Tuning a minibinder against a Bacillota ASCH domain protein

The starting design is an 89-residue minibinder that rests three helices and a trailing loop against its target, an ASCH domain-containing protein from Bacillota. All structures and binding effects here are computed predictions, not experimental findings.

Target: MKGLIVRLPWIDYILDGFKTWEIRGSSTKNRGKIALIQSQSGLIVGTANLIDCKPLSLSEYQRSTSLHCIENCLEAPYKNMHAWILTDAVRLQTPIPYIHPQGAVIWVNLDKHEGLSLLNAS

Starting design: GLFEEVRRYARRVIAQLQEQRKLLNPYQYEDYFVRVVGRLRRRLMRIYDRSKADGSPSAKLVVLLIEEIFYVLGLDPDDEPYDNYDDDQ

Co-folded model of the target and the binder:
Amino acid sequence: MKGLIVRLPWIDYILDGFKTWEIRGSSTKNRGKIALIQSQSGLIVGTANLIDCKPLSLSEYQRSTSLHCIENCLEAPYKNMHAWILTDAVRLQTPIPYIHPQGAVIWVNLDKHEGLSLLNAS
Amino acid sequence: GLFEEVRRYARRVIAQLQEQRKLLNPYQYEDYFVRVVGRLRRRLMRIYDRSKADGSPSAKLVVLLIEEIFYVLGLDPDDEPYDNYDDDQ
Repeated sequence: MKGLIVRLPWIDYILDGFKTWEIRGSSTKNRGKIALIQSQSGLIVGTANLIDCKPLSLSEYQRSTSLHCIENCLEAPYKNMHAWILTDAVRLQTPIPYIHPQGAVIWVNLDKHEGLSLLNAS
Repeated sequence: GLFEEVRRYARRVIAQLQEQRKLLNPYQYEDYFVRVVGRLRRRLMRIYDRSKADGSPSAKLVVLLIEEIFYVLGLDPDDEPYDNYDDDQ
């Protein structure tokens, strides 16, 4: 299972059910159940279901505030905007610690990775 | 050799990510990540596919190395998570 890193306050809007469109600067082919990771917390705070990814023009972005909850949308935050469409967001009663892989920025692989590191071996 | 070239390239990219995180705001940093890691994925997927076809012991090590690189960066050899990341054009 993969975790999606989301910043405050947006992660709370997702977890509270107000925000179904997560705005990103790239597409994704990931689908299904994902973990939600609060940025810089070291914690999994919820889950959601990623059902679709659609590219957005600036005008589509500006007309979709009820879905993405970004009130100040005069300018695009990314050159190539996409809506990552989420459903069934659930906040965990108790957040779950995870080990953050060095270099993960958007997605975190939450599966165990065992064995000798070829990347960091001397 | 090919193994050391791949390893050195990935370590340089990870070091650049860590350095740029200190300099860029979160939106700029995510754009930087997508651009740099997208380029890395394109280059490594070619090596990955050829090394899987080769199947020699040295090629198998290259495959394992690339799988580890993808794991730590949140990538998957079977999925292309960042479609619009080419800034070489």

The binder's first and third helices gather around target L118 and L119, while V72 and L73 meet the target's G103–A104 loop. On the second helix, E30 forms a salt bridge with target R24, and nearby aromatic residues touch target Y78, V105 and I106. Every mutation below is in the binder, and each mutant is built from and compared with the best design so far.

Problem: Does the D83E mutant retain less affinity than the starting design?

Solution: No, predicted affinity is about the same, so D83 stays. In the trailing loop, aspartate hydrogen-bonds to target S27. Glutamate bonds to S27 through its backbone and touches target K29, apparently an even trade.

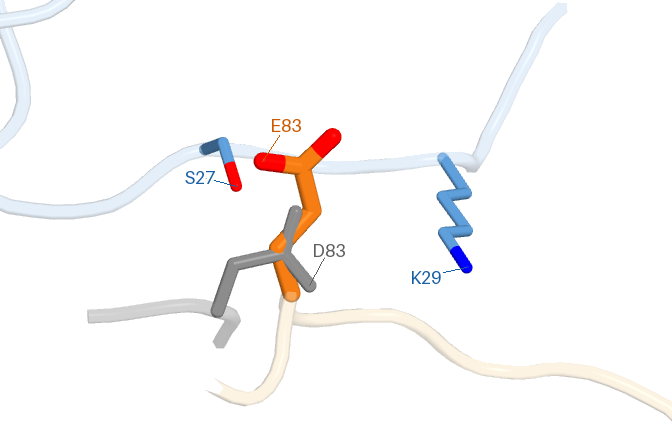
D83E beside target S27 and K29, with the old side chain gray, the new one orange and target residues blue. Dashes in these pictures mark polar contacts in a single prediction; only those that persist from model to model count as bonds in the text.

Problem: Is V72Y bad news for binding?

Solution: No, predicted binding rises, and Y72 is carried forward. On the third helix, valine offers a backbone hydrogen bond to target A104. Tyrosine keeps it, adds another to G103 and lies against Q102 and G103. Glycine leaves the backbone exposed, which may suit a flat ring.

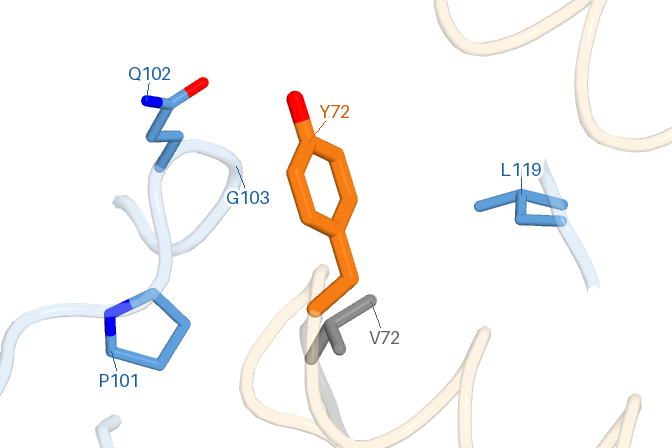
V72Y with target P101, Q102, G103 and L119.

Problem: Does the G1N, L40A, Y72M mutant outperform the best design so far?

Solution: No, it is predicted to underperform and is dropped. Methionine keeps the backbone bonds and reaches target L119, but gives up the ring's fit against Q102 and G103. Binder positions 1 and 40 make no lasting target contact, though they could share the blame.

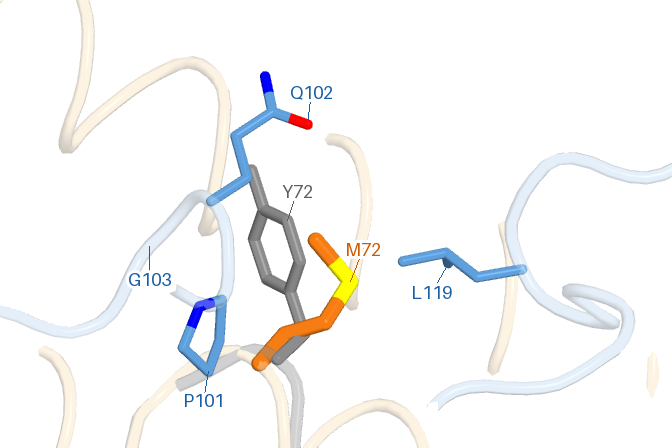
Y72M with target P101, Q102, G103 and L119.

Problem: Predict the consequence of G38R for target engagement.

Solution: Essentially no change is predicted, so G38 stays. Neither glycine nor the much longer arginine finds a steady target partner from this spot on the second helix.

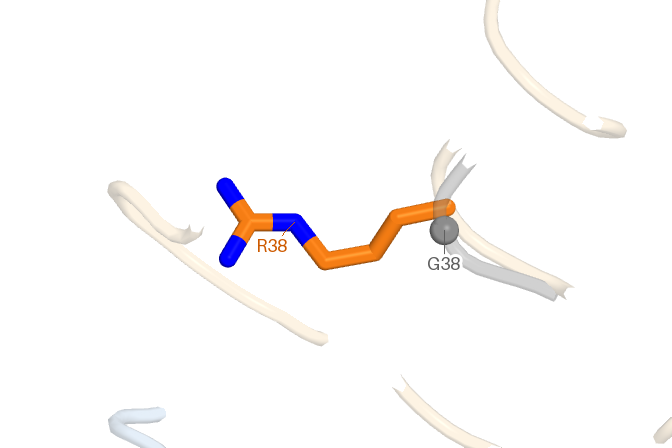
G38R, with no target residue close enough to draw.

Problem: Are L40A, L61R and Y72V together a help, a hindrance or neither?

Solution: A large predicted hindrance, and the mutant is discarded. Valine touches target L119 but loses the ring's contacts and the backbone bond to G103. Binder position 40 still has no steady contact, and 61 only grazes target L118. Losing tyrosine plausibly hurts, but the other mutations may contribute.

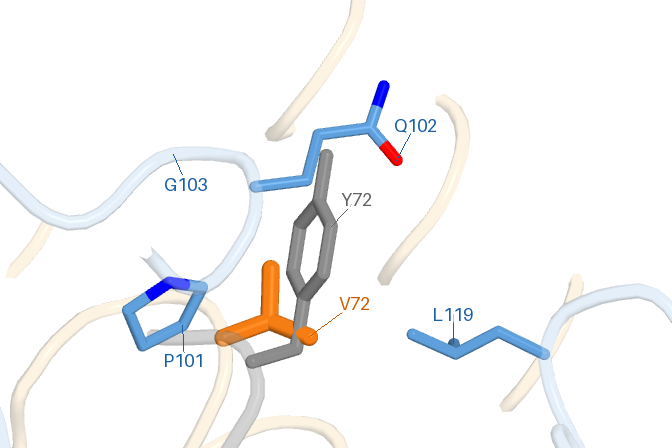
Y72V with target P101, Q102, G103 and L119.

Problem: What would you expect if P26E were applied to the binder?

Solution: Expect roughly unchanged binding, so the mutant is set aside. Proline on the second helix only brushes target R7, whereas glutamate forms a salt bridge with it. Binder Y29 meanwhile loses contact with target V105, which may offset the gain.

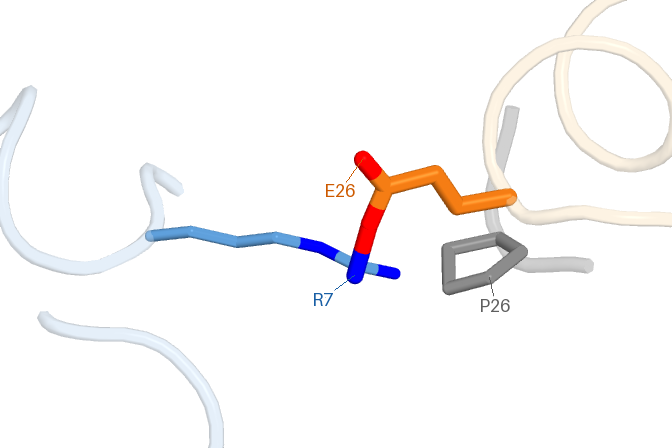
P26E beside target R7.

Problem: Does the F33Y mutant retain less affinity than the best design so far?

Solution: Yes, it is predicted to retain less, and F33 stays. This second-helix ring leans on target V105. Tyrosine keeps that contact, touches I106 and hydrogen-bonds to the G103 backbone. These gains don't explain the decline, though taking a hydroxyl out of water can be costly.

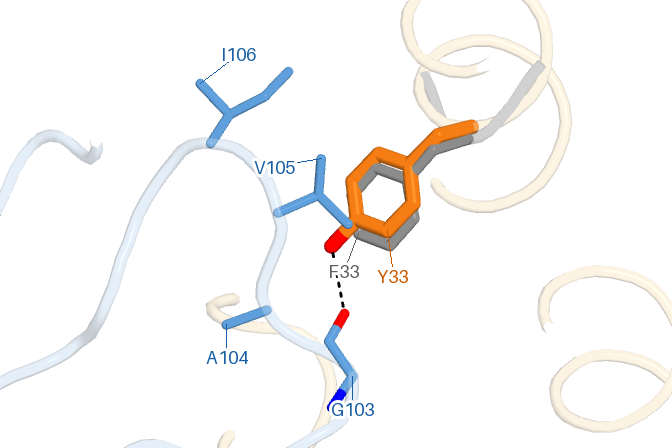
F33Y with target G103, A104, V105 and I106.

Problem: Honestly, is D31E bad news for binding?

Solution: No, the prediction is neutral, and the mutant is not kept. Both acids rest against target Y78 from the second helix. The longer glutamate also hydrogen-bonds to the backbone of target K79, without evident benefit on its own.

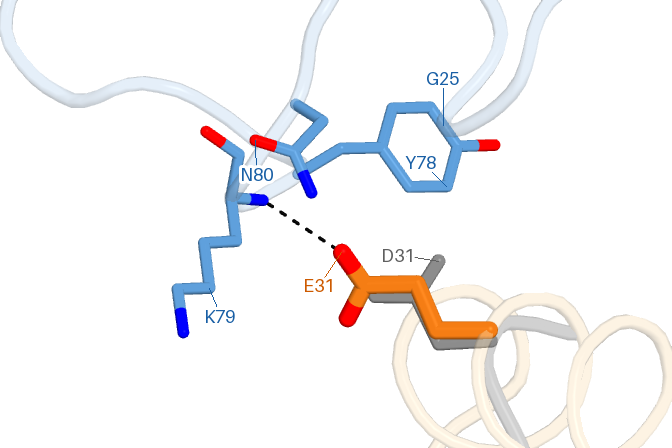
D31E with target G25, Y78, K79 and N80.

Problem: Does the L65G, E67R, D83E mutant outperform the best design so far?

Solution: No, it is predicted to do far worse and is dropped. It cannot be placed reliably on the target, so its new contacts are unknown. Beforehand, third-helix L65 nestles against target L118 and L119, E67 skims target E114, and D83 engages target S27 and K29. Glycine removes a hydrophobic side chain and tends to weaken helices, making L65G a suspect, although it is never tested alone.

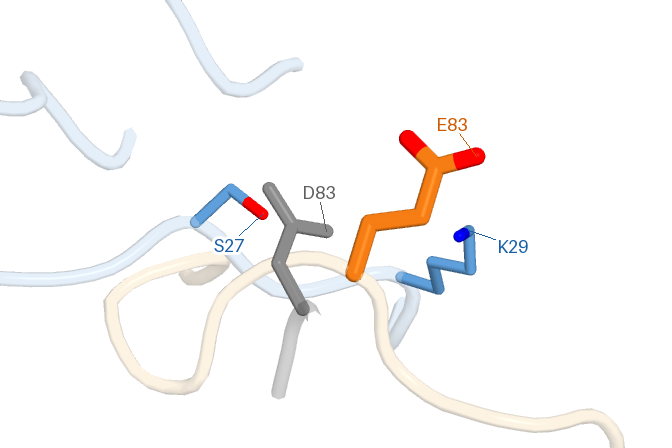
D83E near target S27 and K29, with the mutant laid onto the earlier design's pose.

Problem: Predict what D31V does to target engagement.

Solution: Modelled engagement is about the same, so valine is not adopted. Like aspartate, it sits against target Y78, which suggests that this contact does not need a charge.

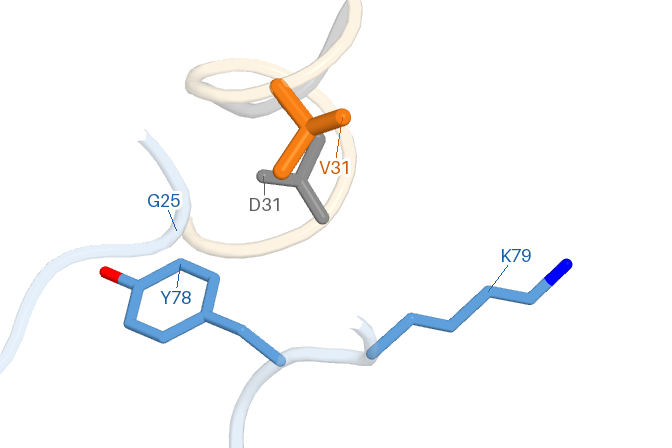
D31V with target G25, Y78 and K79.

Problem: What is your verdict on Y72M alone: help, hindrance or neither?

Solution: A predicted hindrance, so Y72 stays. Methionine preserves the backbone bonds to target G103 and A104 and still touches Q102, but no longer lies against G103. With the mutation isolated, the likely lesson is that a flexible chain covers this loop less well than tyrosine's broad ring.

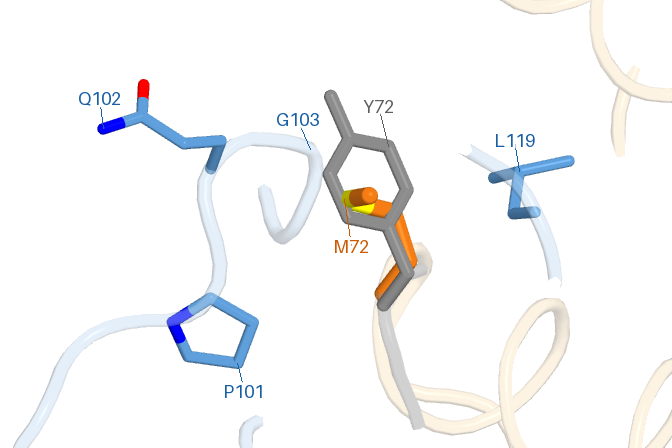
Y72M beside target P101, Q102, G103 and L119.

Problem: What would you expect from P26E, D31E and F33Y together?

Solution: Expect roughly unchanged binding, leaving the best design so far in place. E26 gains its salt bridge to target R7, while E31 and Y33 add hydrogen bonds to the target backbone at K79 and G103, respectively. Since F33Y alone fares worse, the glutamates may be compensating for it.

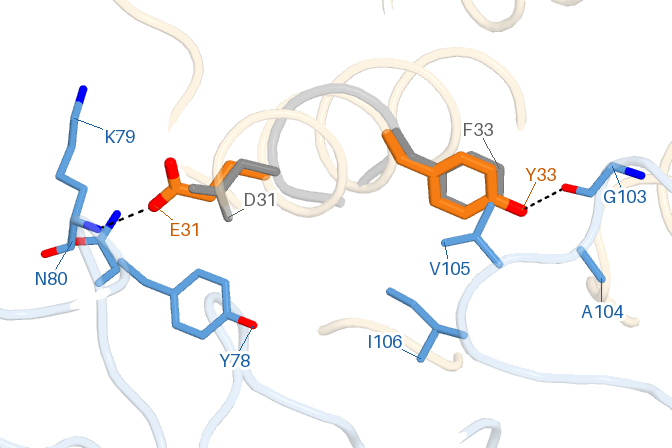
F33Y and D31E with target Y78 to N80 and G103 to I106.

Problem: Does the E68D mutant retain less affinity than the best design so far?

Solution: No, computed affinity is about the same, and E68 stays. From the third helix, glutamate hydrogen-bonds to the backbone of target L118 and L119. The shorter aspartate keeps the L118 bond and a contact with S117, which seems to be enough.

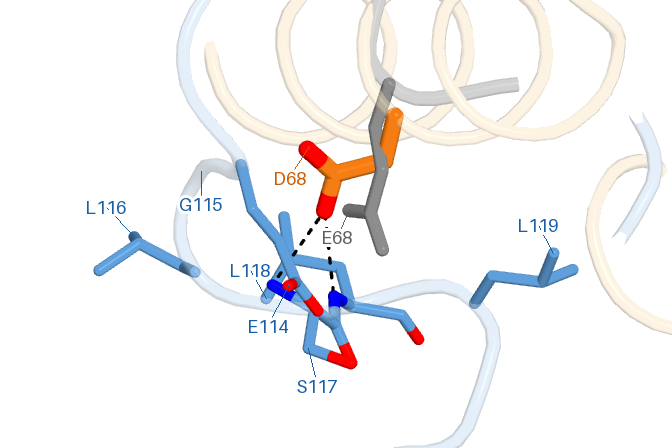
E68D alongside target E114 to L119.

Problem: Is combining P26E, D31E and L61R bad news for binding?

Solution: No, predicted binding rises, and all three are carried forward. E26 again pairs with target R7, and E31 reaches the backbone of target K79. On the third helix, R61 only grazes target L118, as leucine does. Each glutamate is neutral alone and L61R is never isolated, so the credit belongs to the combination.

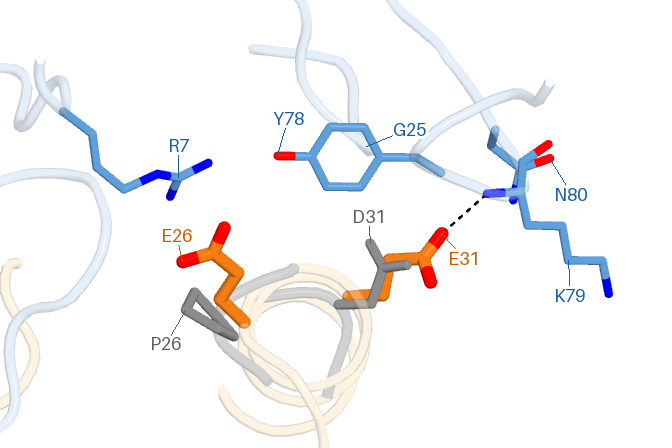
D31E and P26E with target R7, G25, Y78, K79 and N80.

Problem: Does the V62I mutant outperform the best design so far?

Solution: No, they are predicted to perform alike, so V62 stays. Neither side chain holds a target contact from this third-helix position, and neighboring contacts merely shuffle around target L116 to L119.

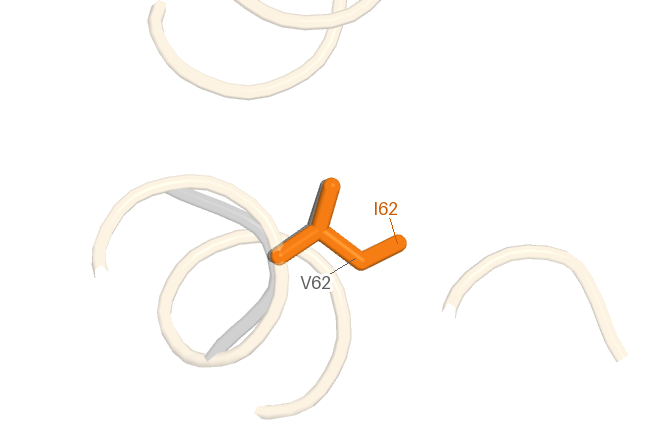
V62I, with no target residue near enough to show.

Problem: Predict the consequence of P81E for target engagement.

Solution: Stronger engagement is predicted, and E81 is kept. In the trailing loop, proline touches target W107 and bonds to T28 through its backbone. Glutamate lies against both, hydrogen-bonds to both, and also bonds to the backbone of target K29 and N30. This cluster of hydrogen-bond donors probably suits a carboxylate well enough to outweigh binder D83 letting go of target S27.

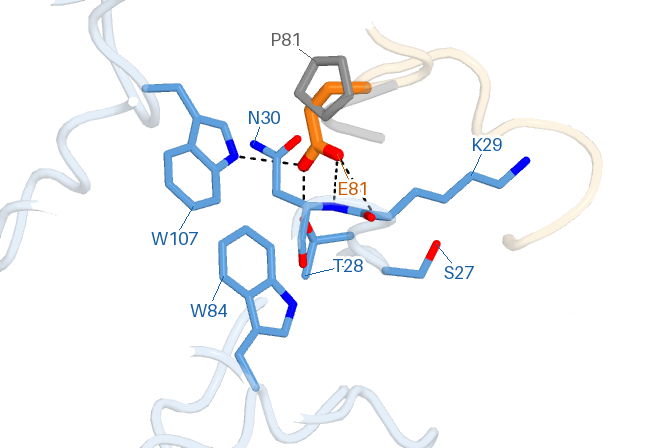
P81E with target S27 to N30, W84 and W107.

The best design overall carries P26E, D31E, L61R, V72Y and P81E. It is predicted to bind far better than the start, and its interface is modelled with confidence.

Final design: GLFEEVRRYARRVIAQLQEQRKLLNEYQYEEYFVRVVGRLRRRLMRIYDRSKADGSPSAKRVVLLIEEIFYYLGLDPDDEEYDNYDDDQ

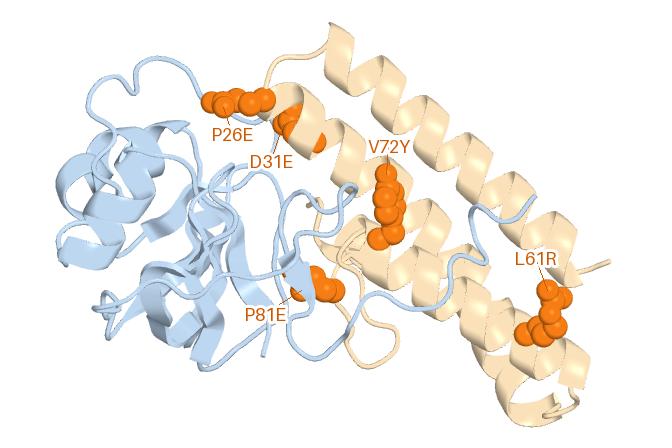
The final complex, with the target pale blue, the binder pale orange and side chains that differ from the start as orange spheres.

So what does this target want? The predictions most clearly favor tyrosine at binder position 72, covering target Q102 and G103, and glutamate at 81, bonding to target T28 to N30 and W107. They also favor glutamates at 26 and 31 when combined with arginine at 61.

The favored design keeps hydrophobic F3, L65 and I69 around target L118 and L119, and E30 against target R24, though none is tested alone. Either acid serves at 68. The predictions argue against methionine or valine at 72, tyrosine by itself at 33, and the combination of L65G, E67R and D83E. They also caution that an added hydrogen bond or salt bridge does not always make a better design.